# Fitting a nanobody to the helical surface of AhpD

A binder at this site faces a mixed chemical problem: nonpolar side chains lie among charged and polar ones, and covering the former risks cutting the latter off from water. The target is alkyl hydroperoxide reductase AhpD from Desulfovibrionales, and the binder is a nanobody. All structures, and all verdicts on whether binding rises, falls or holds, are computed rather than measured.

Target sequence: MEPAEKATELFRQMNKNRRDVFKAYQSFTSSIKKGSSIEDKYQSLILIACSILSQCDMCISLHVQNAATHGATKDEIIDAGLLAVAMGGSPRMMYMRHIYEEVDKLFD

Starting nanobody: EVQLVESGGGLVQPGRSLTLSCAASGFTIDDNRSGWYRQAPGKQRELVAAIYKDNIFYADSVKGRFTISRDNAKNSIYLQMNSLRPEDTALYYCAANEDDGIFYYWGQGTQVTVSS

Structure prediction before any mutation:
């Protein structure tokens, strides 16, 4: 199962058996996004970098898809990940593989 | 209970068109993020098209041929697929959520087969 599919299944399970907790978490993150002075595209690019630094493959896959749906280009997505590598070094560079796998599905 | 129900799949010849429908119940699509994924045999599931507010995304492989639309009165999304190619053969899934984020509602899928 691909990382994005794993995250989707996790959220489906949480929404089903712990809906109040899951909805509270979604409400919290939605409030951060809706009140932000940063446009949706750039929020998504920042979250890609955060995901690389956190070494979270499921987070990387989901935020790459989200960035694309908000109009981010392939190069913007790759460069967002590389900024995290500049901060985190070689261990974070290894997680760039997840970005390349996702962009290959979305872009020619 | 939340449900997404896809319909409109089938067997069609190359160059023909199909319209897929996805009806939602148990939540309101509204301006929330929704979209279509597909999975061909032996391949990974891929995002085909998504809609959020007025923003629409298409994967490059379908751009210019497929059109996603939303009808909030019917609580439904659609995928108009034109100029179908054998490479479009896949199980097509509707996906949605209740915010701008990760899809966590999925349909069962509807099969599209493009063959002579």
């Amino acid at each position: 199962m691909e990382p994005a599919e794993k995250a989707t299944e996790l959220f489906r399970q949480m929404n089903k058996n712990r809906r109040d907790v899951f909805k509270a978490y979604q409400s919290f993150t939605s409030s951060i996004k809706k009140g932000s002075s940063i446009e949706d595209k750039y929020q998504s690019l920042i979250l890609i970098a955060c995901s690389i630094l956190s070494q979270c493959d499921m987070c990387i896959s989901l935020h790459v898809q989200n960035a694309a749906t908000h109009g981010a280009t392939k190069d913007e997505i790759i460069d967002a990940g590389l900024l995290a590598v500049a901060m985190g070094g070689s261990p974070r560079m290894m997680y760039m593989r997840h970005i390349y796998e996702e962009v290959d599905k979305l872009f020619d | 209970e939340v449900q997404l129900v896809e319909s409109g799949g089938g067997l069609v010849q190359p160059g023909r068109s199909l319209t897929l429908s996805c009806a939602a119940s148990g939540f309101t699509i509204d301006d929330n993020r929704s979209g279509w994924y597909r999975q061909a045999p032996g391949k990974q599931r891929e995002l085909v098209a998504a809609i959020y507010k007025d923003n629409i995304f298409y994967a490059d492989s379908v751009k210019g041929r497929f059109t996603i639309s939303r009808d909030n009165a019917k609580n439904s999304i659609y995928l108009q697929m034109n100029s179908l190619r054998p490479e479009d053969t896949a199980l097509y899934y509707c996906a949605a959520n209740e915010d701008d984020g990760i899809f966590y509602y999925w349909g069962q899928g509807t099969q599209v087969t493009v063959s002579s």

Numbering runs sequentially along each chain, without an antibody scheme. Each variant is compared with the parent sequence, the best design up to that point.

## 1. Position 102

Problem: What happens on changing the binder's CDR3 isoleucine 102 to phenylalanine?

Solution: The predicted effect is positive. Isoleucine rests against target Phe11 and Leu62; phenylalanine keeps both and also reaches target His63 and Asn66. The broader ring probably fills this patch more completely. Phe102 enters the parent sequence.

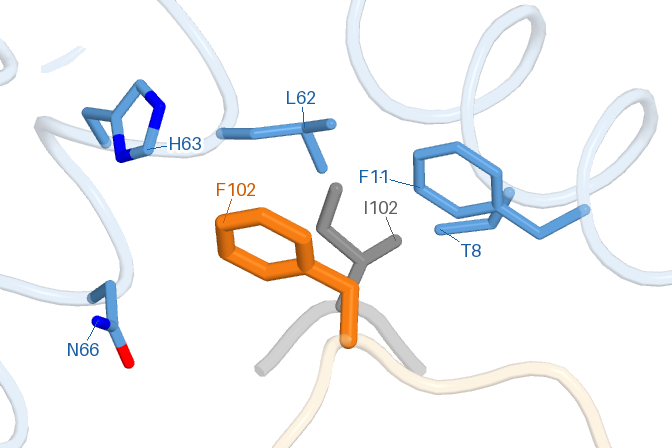
Isoleucine 102 to phenylalanine, with the old side chain gray, the new one orange, and target residues including Phe11, Leu62, His63 and Asn66 blue. Dashes in these pictures mark polar contacts in a single prediction; the text counts only contacts that most of the models share.

## 2. Position 104

Problem: How does changing CDR3 tyrosine 104 to asparagine affect the design?

Solution: The variant comes out behind in the prediction. Tyrosine lies against target Phe11, Asn15 and Phe22 and hydrogen-bonds to Lys23, whereas asparagine offers only a hydrogen bond to target Gln26. A small amide seems a poor replacement for a ring among aromatic neighbors. Tyr104 stays.

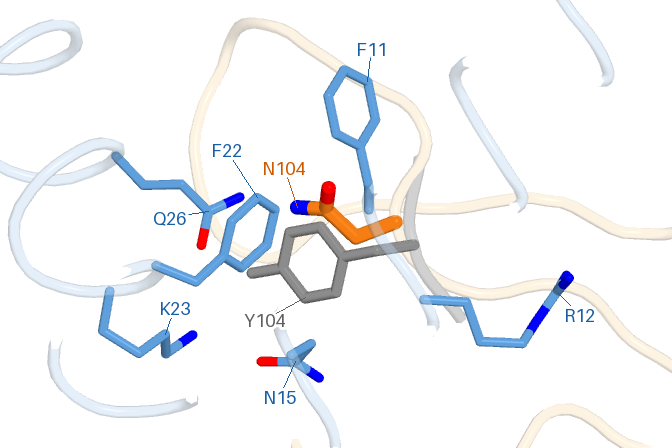
Tyrosine 104 to asparagine, with target Phe11, Phe22, Lys23 and Gln26.

## 3. Position 101

Problem: What follows from changing CDR3 glycine 101 to serine?

Solution: Serine is inferior by the score. Glycine grazes target Gln26, and serine adds only faint contact with target Thr29 and Lys33. Meanwhile binder Phe102 loses target Asn66, and binder Tyr104 loses target Phe11. Glycine, which is kept, may allow a loop shape that seats both rings.

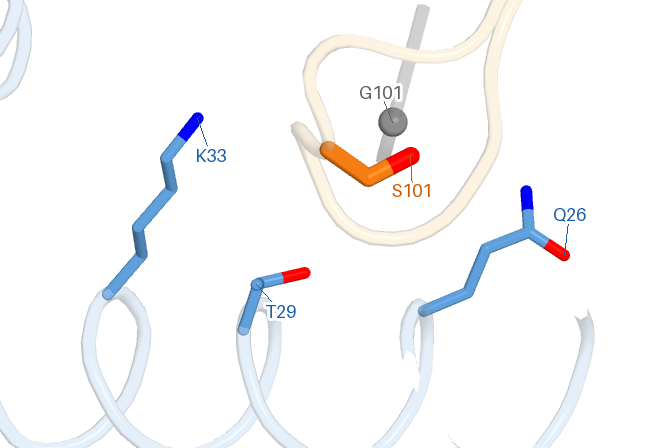
Glycine 101 to serine, beside target Gln26, Thr29 and Lys33.

## 4. Position 103

Problem: How does the substitution of CDR3 phenylalanine 103 to aspartate fare?

Solution: The predicted effect is strongly negative. Phenylalanine only brushes target Thr8 and Phe11, while aspartate settles against target Phe11 and Phe22, probably a costly setting for a charge. Binder Phe102 also loses target Leu62, and binder Asp60 loses its backbone hydrogen bond with target Leu106. Phe103 remains.

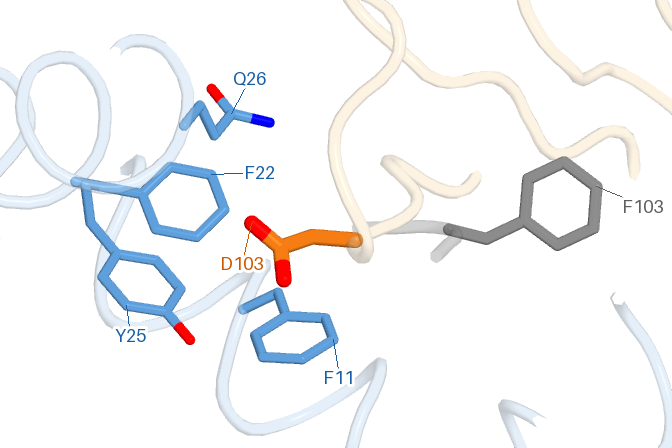
Phenylalanine 103 to aspartate near target Phe11 and Phe22, with the old binder overlaid on the new pose.

## 5. Position 104

Problem: What does changing tyrosine 104 to tryptophan do?

Solution: It puts the variant behind in the prediction. Tyrosine's contacts with target Phe11, Asn15, Phe22 and Lys23 give way to glancing ones with Thr8 and Asn66. The bulkier ring apparently cannot occupy the same space, so aromatic character alone seems insufficient. The parent sequence stands.

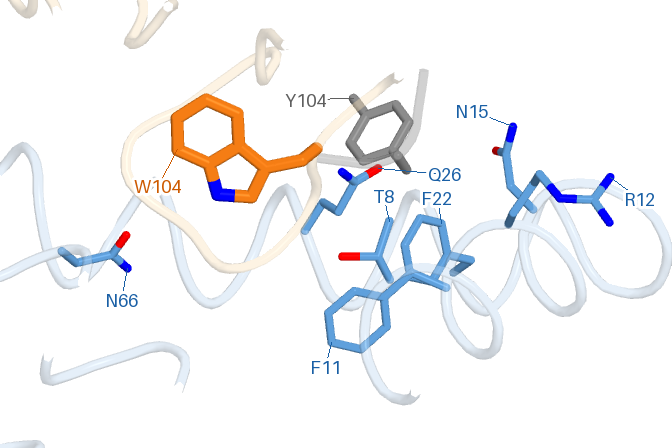
Tyrosine 104 to tryptophan, with target Thr8, Phe11, Phe22 and Asn66.

## 6. Position 33

Problem: In CDR1, what is the effect of changing arginine 33 to leucine?

Solution: The predicted effect is negative. Arginine skims target Asn66 and Thr69 in the parent model, and leucine sits more firmly on Thr69. That local change does not explain the result, although elsewhere binder Asp60 loses its backbone hydrogen bond with target Leu106. Arg33 is retained.

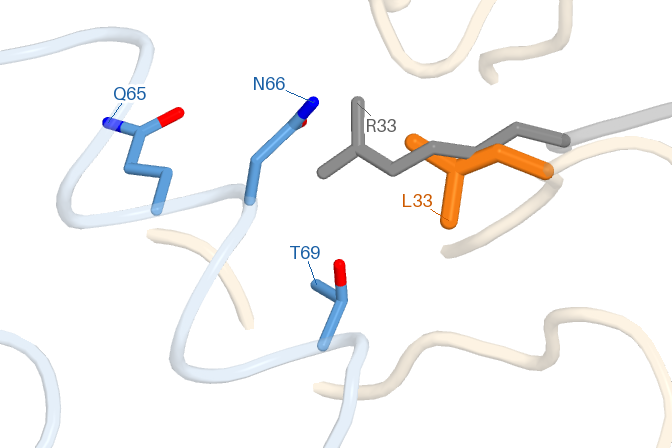
Arginine 33 to leucine, near target Gln65, Asn66 and Thr69.

## 7. Position 102

Problem: Where does changing phenylalanine 102 to methionine leave the design?

Solution: By the score, it is inferior. Methionine preserves the ring's contacts with target Phe11, Leu62 and Asn66 but misses His63. A flexible chain probably covers this patch less well than a flat ring and gives up more freedom in doing so. Phe102 stays.

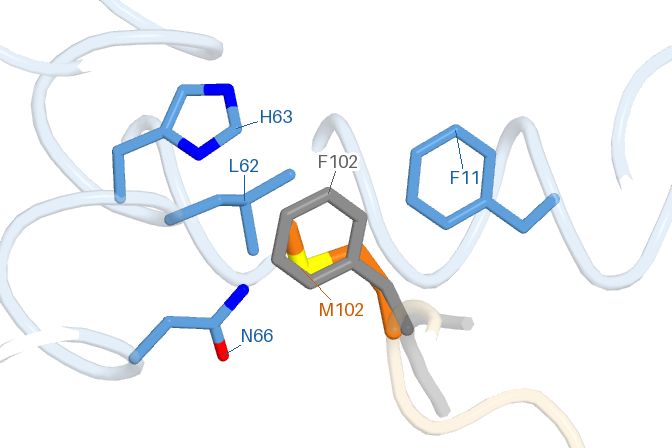
Phenylalanine 102 to methionine, among target Phe11, Leu62, His63 and Asn66.

## 8. Position 101

Problem: What results from changing glycine 101 to isoleucine?

Solution: This variant falls behind in the prediction. Where glycine hardly meets the target, isoleucine leans on target Thr29 and Lys33, and its backbone hydrogen-bonds to Asn66. However, binder Glu98 loses its salt bridge to target Arg19, and binder Phe102 loses target Asn66. Both losses also occur with serine, suggesting that a side chain here displaces the loop. Glycine is kept.

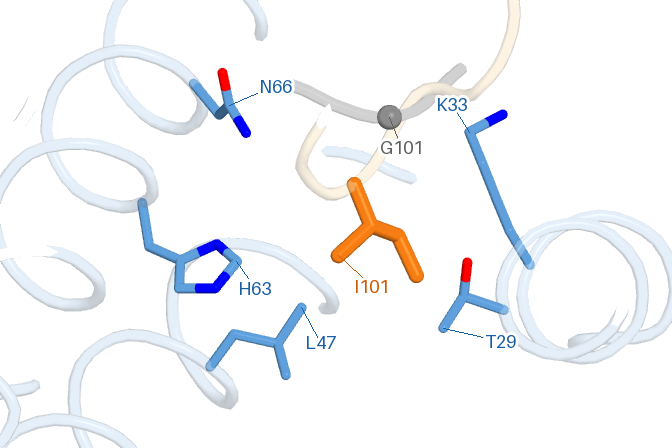
Glycine 101 to isoleucine near target Thr29, Lys33 and Asn66, with the old binder overlaid on the new pose.

## 9. Position 50

Problem: In CDR2, how does alanine 50 to valine compare with the parent sequence?

Solution: Valine comes out ahead in the prediction. Both residues touch target Thr69, and valine's extra methyl groups plausibly make a snugger fit. The gain comes despite a lost salt bridge between binder Lys53 and target Asp40. Val50 is carried forward with Phe102.

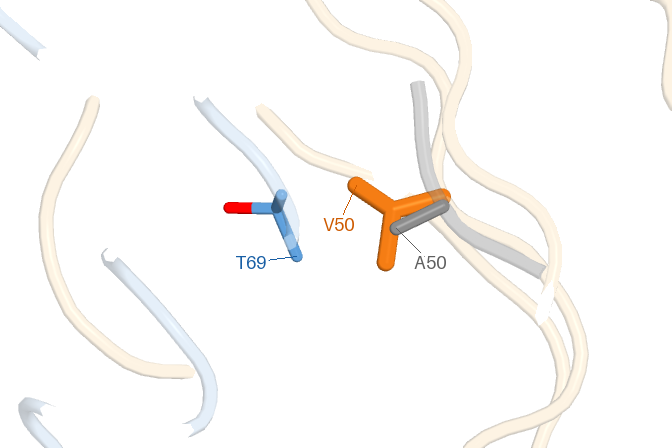
Alanine 50 to valine, beside target Thr69.

## 10. Position 105

Problem: What comes of changing CDR3 tyrosine 105 to tryptophan?

Solution: The variant is far inferior by the score. Tyrosine hydrogen-bonds to target Arg19, but with tryptophan the binder cannot be placed reliably. The missing hydroxyl or added bulk may be responsible, though there are no trustworthy new contacts to show it. Tyr105 remains.

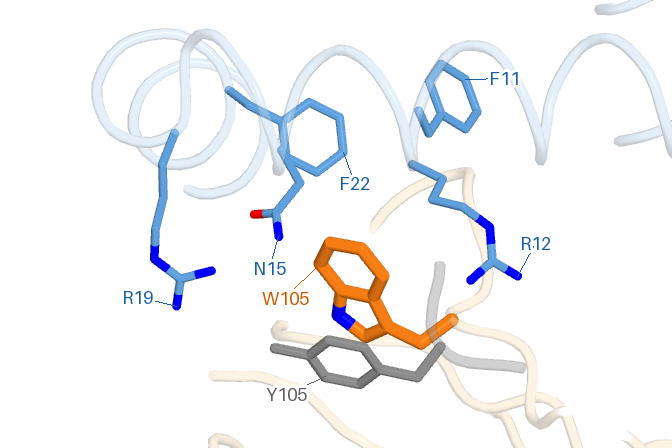
Tyrosine 105 to tryptophan, with target Asn15, Arg19 and Phe22.

## 11. Position 102

Problem: How does the design respond to changing phenylalanine 102 to valine?

Solution: It lands far behind in the prediction. Valine keeps target Phe11 and Leu62 and picks up Thr8, but gives up His63 and Asn66. Like the original isoleucine, it appears too short to span the patch. The parent sequence keeps phenylalanine.

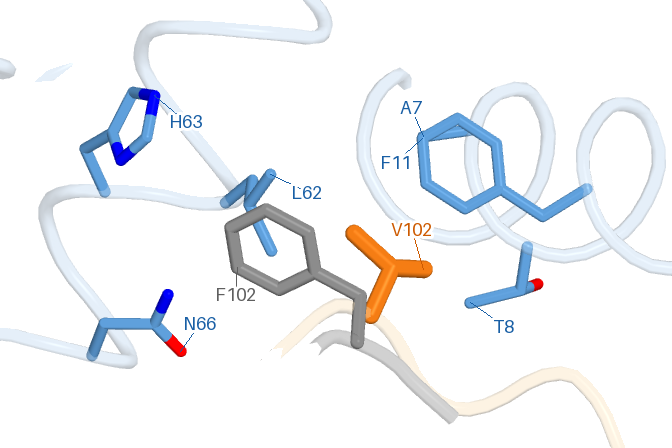
Phenylalanine 102 to valine, with target Thr8, Phe11, Leu62, His63 and Asn66.

## 12. Position 57

Problem: What is the consequence of changing CDR2 phenylalanine 57 to valine?

Solution: A large negative effect is predicted. The ring covers target Ala68, Thr69 and Leu106, whereas the valine variant yields no dependable bound arrangement. A smaller side chain presumably cannot bridge these residues, although its contacts are unknown. Phe57 stays.

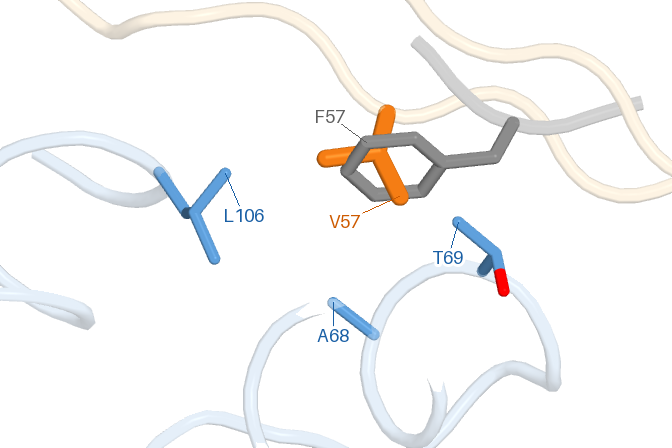
Phenylalanine 57 to valine, near target Ala68, Thr69 and Leu106.

## 13. Position 33

Problem: How does arginine 33 to serine fare?

Solution: Serine comes out behind in the prediction. In the current parent model, arginine hydrogen-bonds to target Asn66, Thr69 and His70, while serine makes no lasting contact. Together with the leucine variant, this suggests that the position needs both length and a polar tip. Arg33 is kept.

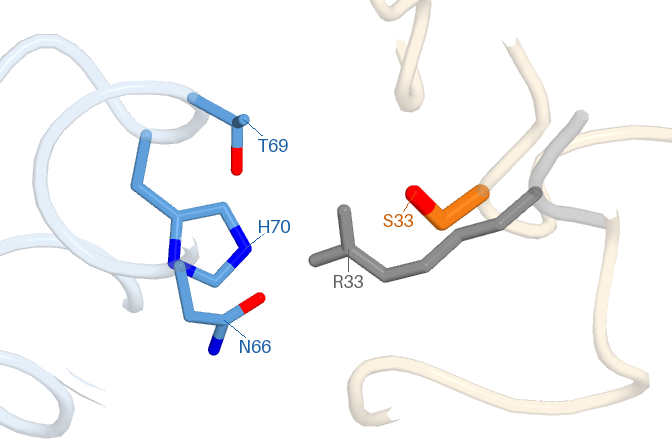
Arginine 33 to serine, with target Asn66, Thr69 and His70.

## 14. Position 104

Problem: What happens on changing tyrosine 104 to glutamine?

Solution: The predicted effect is negative. Like asparagine, glutamine trades the contacts with target Phe11, Asn15, Phe22 and Lys23 for a hydrogen bond to Gln26. Binder Glu98 and Tyr105 also let go of target Arg19. Tyrosine, which stays, may help position these loop neighbors.

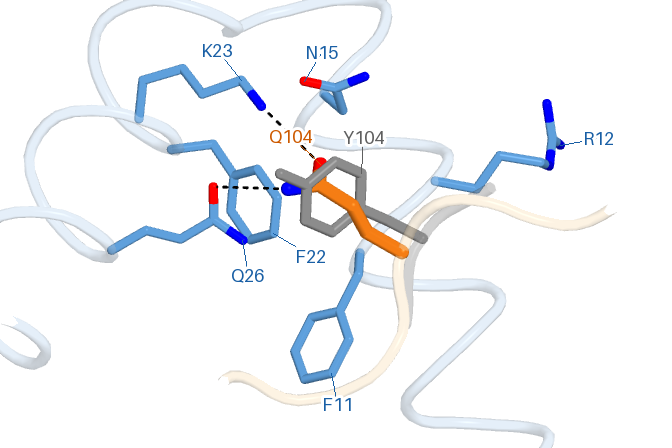
Tyrosine 104 to glutamine, with target Phe11, Phe22, Lys23 and Gln26.

## 15. Position 97

Problem: What does changing CDR3 asparagine 97 to serine do?

Solution: The variant is superior by the score. Neither residue holds a steady contact with the target, so the benefit is probably indirect. Binder Asp99 gains a hydrogen bond to target Ser30 and a salt bridge to target Lys34. These may outweigh two apparent costs: binder Asp100 nears the like-charged target Asp40, and binder Arg33 and Tyr52 lose target His70. Ser97 joins the parent sequence.

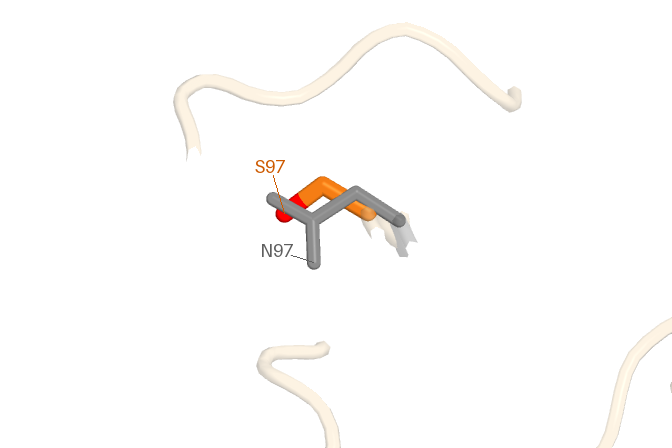
Asparagine 97 to serine, with no target residue near enough to draw.

## 16. Position 103

Problem: What follows from changing phenylalanine 103 to serine?

Solution: The variant ends far behind in the prediction. Light contact with target Thr8 and Phe11 dwindles to Thr8 alone, and the binder shifts, with its Arg33 and Val50 losing target Thr69. Taken with the aspartate result, this suggests that the ring supports the binder's own loop. Phe103 remains.

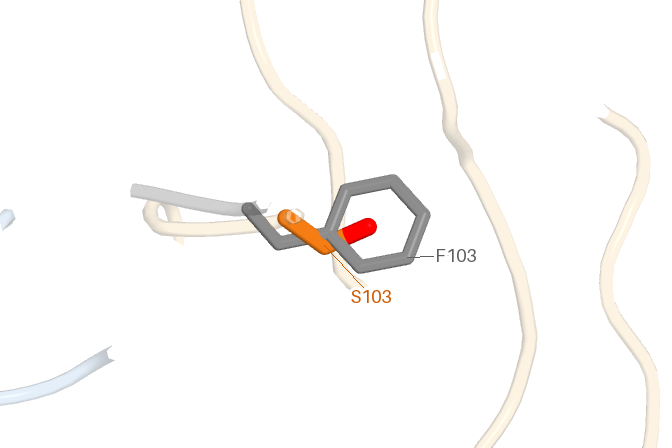
Phenylalanine 103 to serine, with no target residue within drawing range.

## What this target wants from a binder

The best design combines isoleucine 102 to phenylalanine, alanine 50 to valine and asparagine 97 to serine. It is far superior to the start by the score, and its interface is predicted with confidence.

Final sequence: EVQLVESGGGLVQPGRSLTLSCAASGFTIDDNRSGWYRQAPGKQRELVAVIYKDNIFYADSVKGRFTISRDNAKNSIYLQMNSLRPEDTALYYCAASEDDGFFYYWGQGTQVTVSS

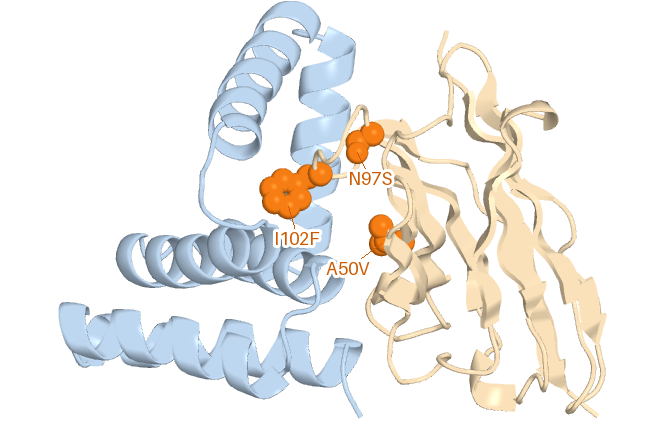
The final complex, with the target pale blue, the binder pale orange and side chains that differ from the start as orange spheres.

The predictions favor well-fitted rings around target Phe11: phenylalanine at binder position 102, extending to target Leu62, His63 and Asn66, and tyrosine at 104, reaching target Phe22 and Lys23. Around target Thr69, they favor binder Phe57, a compact nonpolar Val50 and the long, hydrogen-bonding Arg33.

Polar contacts accompany these patches in the model. Binder Tyr105 meets target Arg19, while binder Glu98 and Asp99 pair with target Lys23 and Lys34, respectively. Framework Leu47 and Asp60 hold target Leu106. Of these positions, only 105 is tested directly.

Within CDR3, the predictions also prefer Ser97, Gly101 and Phe103, which touch the target little but probably shape the loop. They disfavor serine or isoleucine at 101, small polar or charged residues at 103, amides at 104, tryptophan at 104 or 105, and giving up the rings at 57 and 102.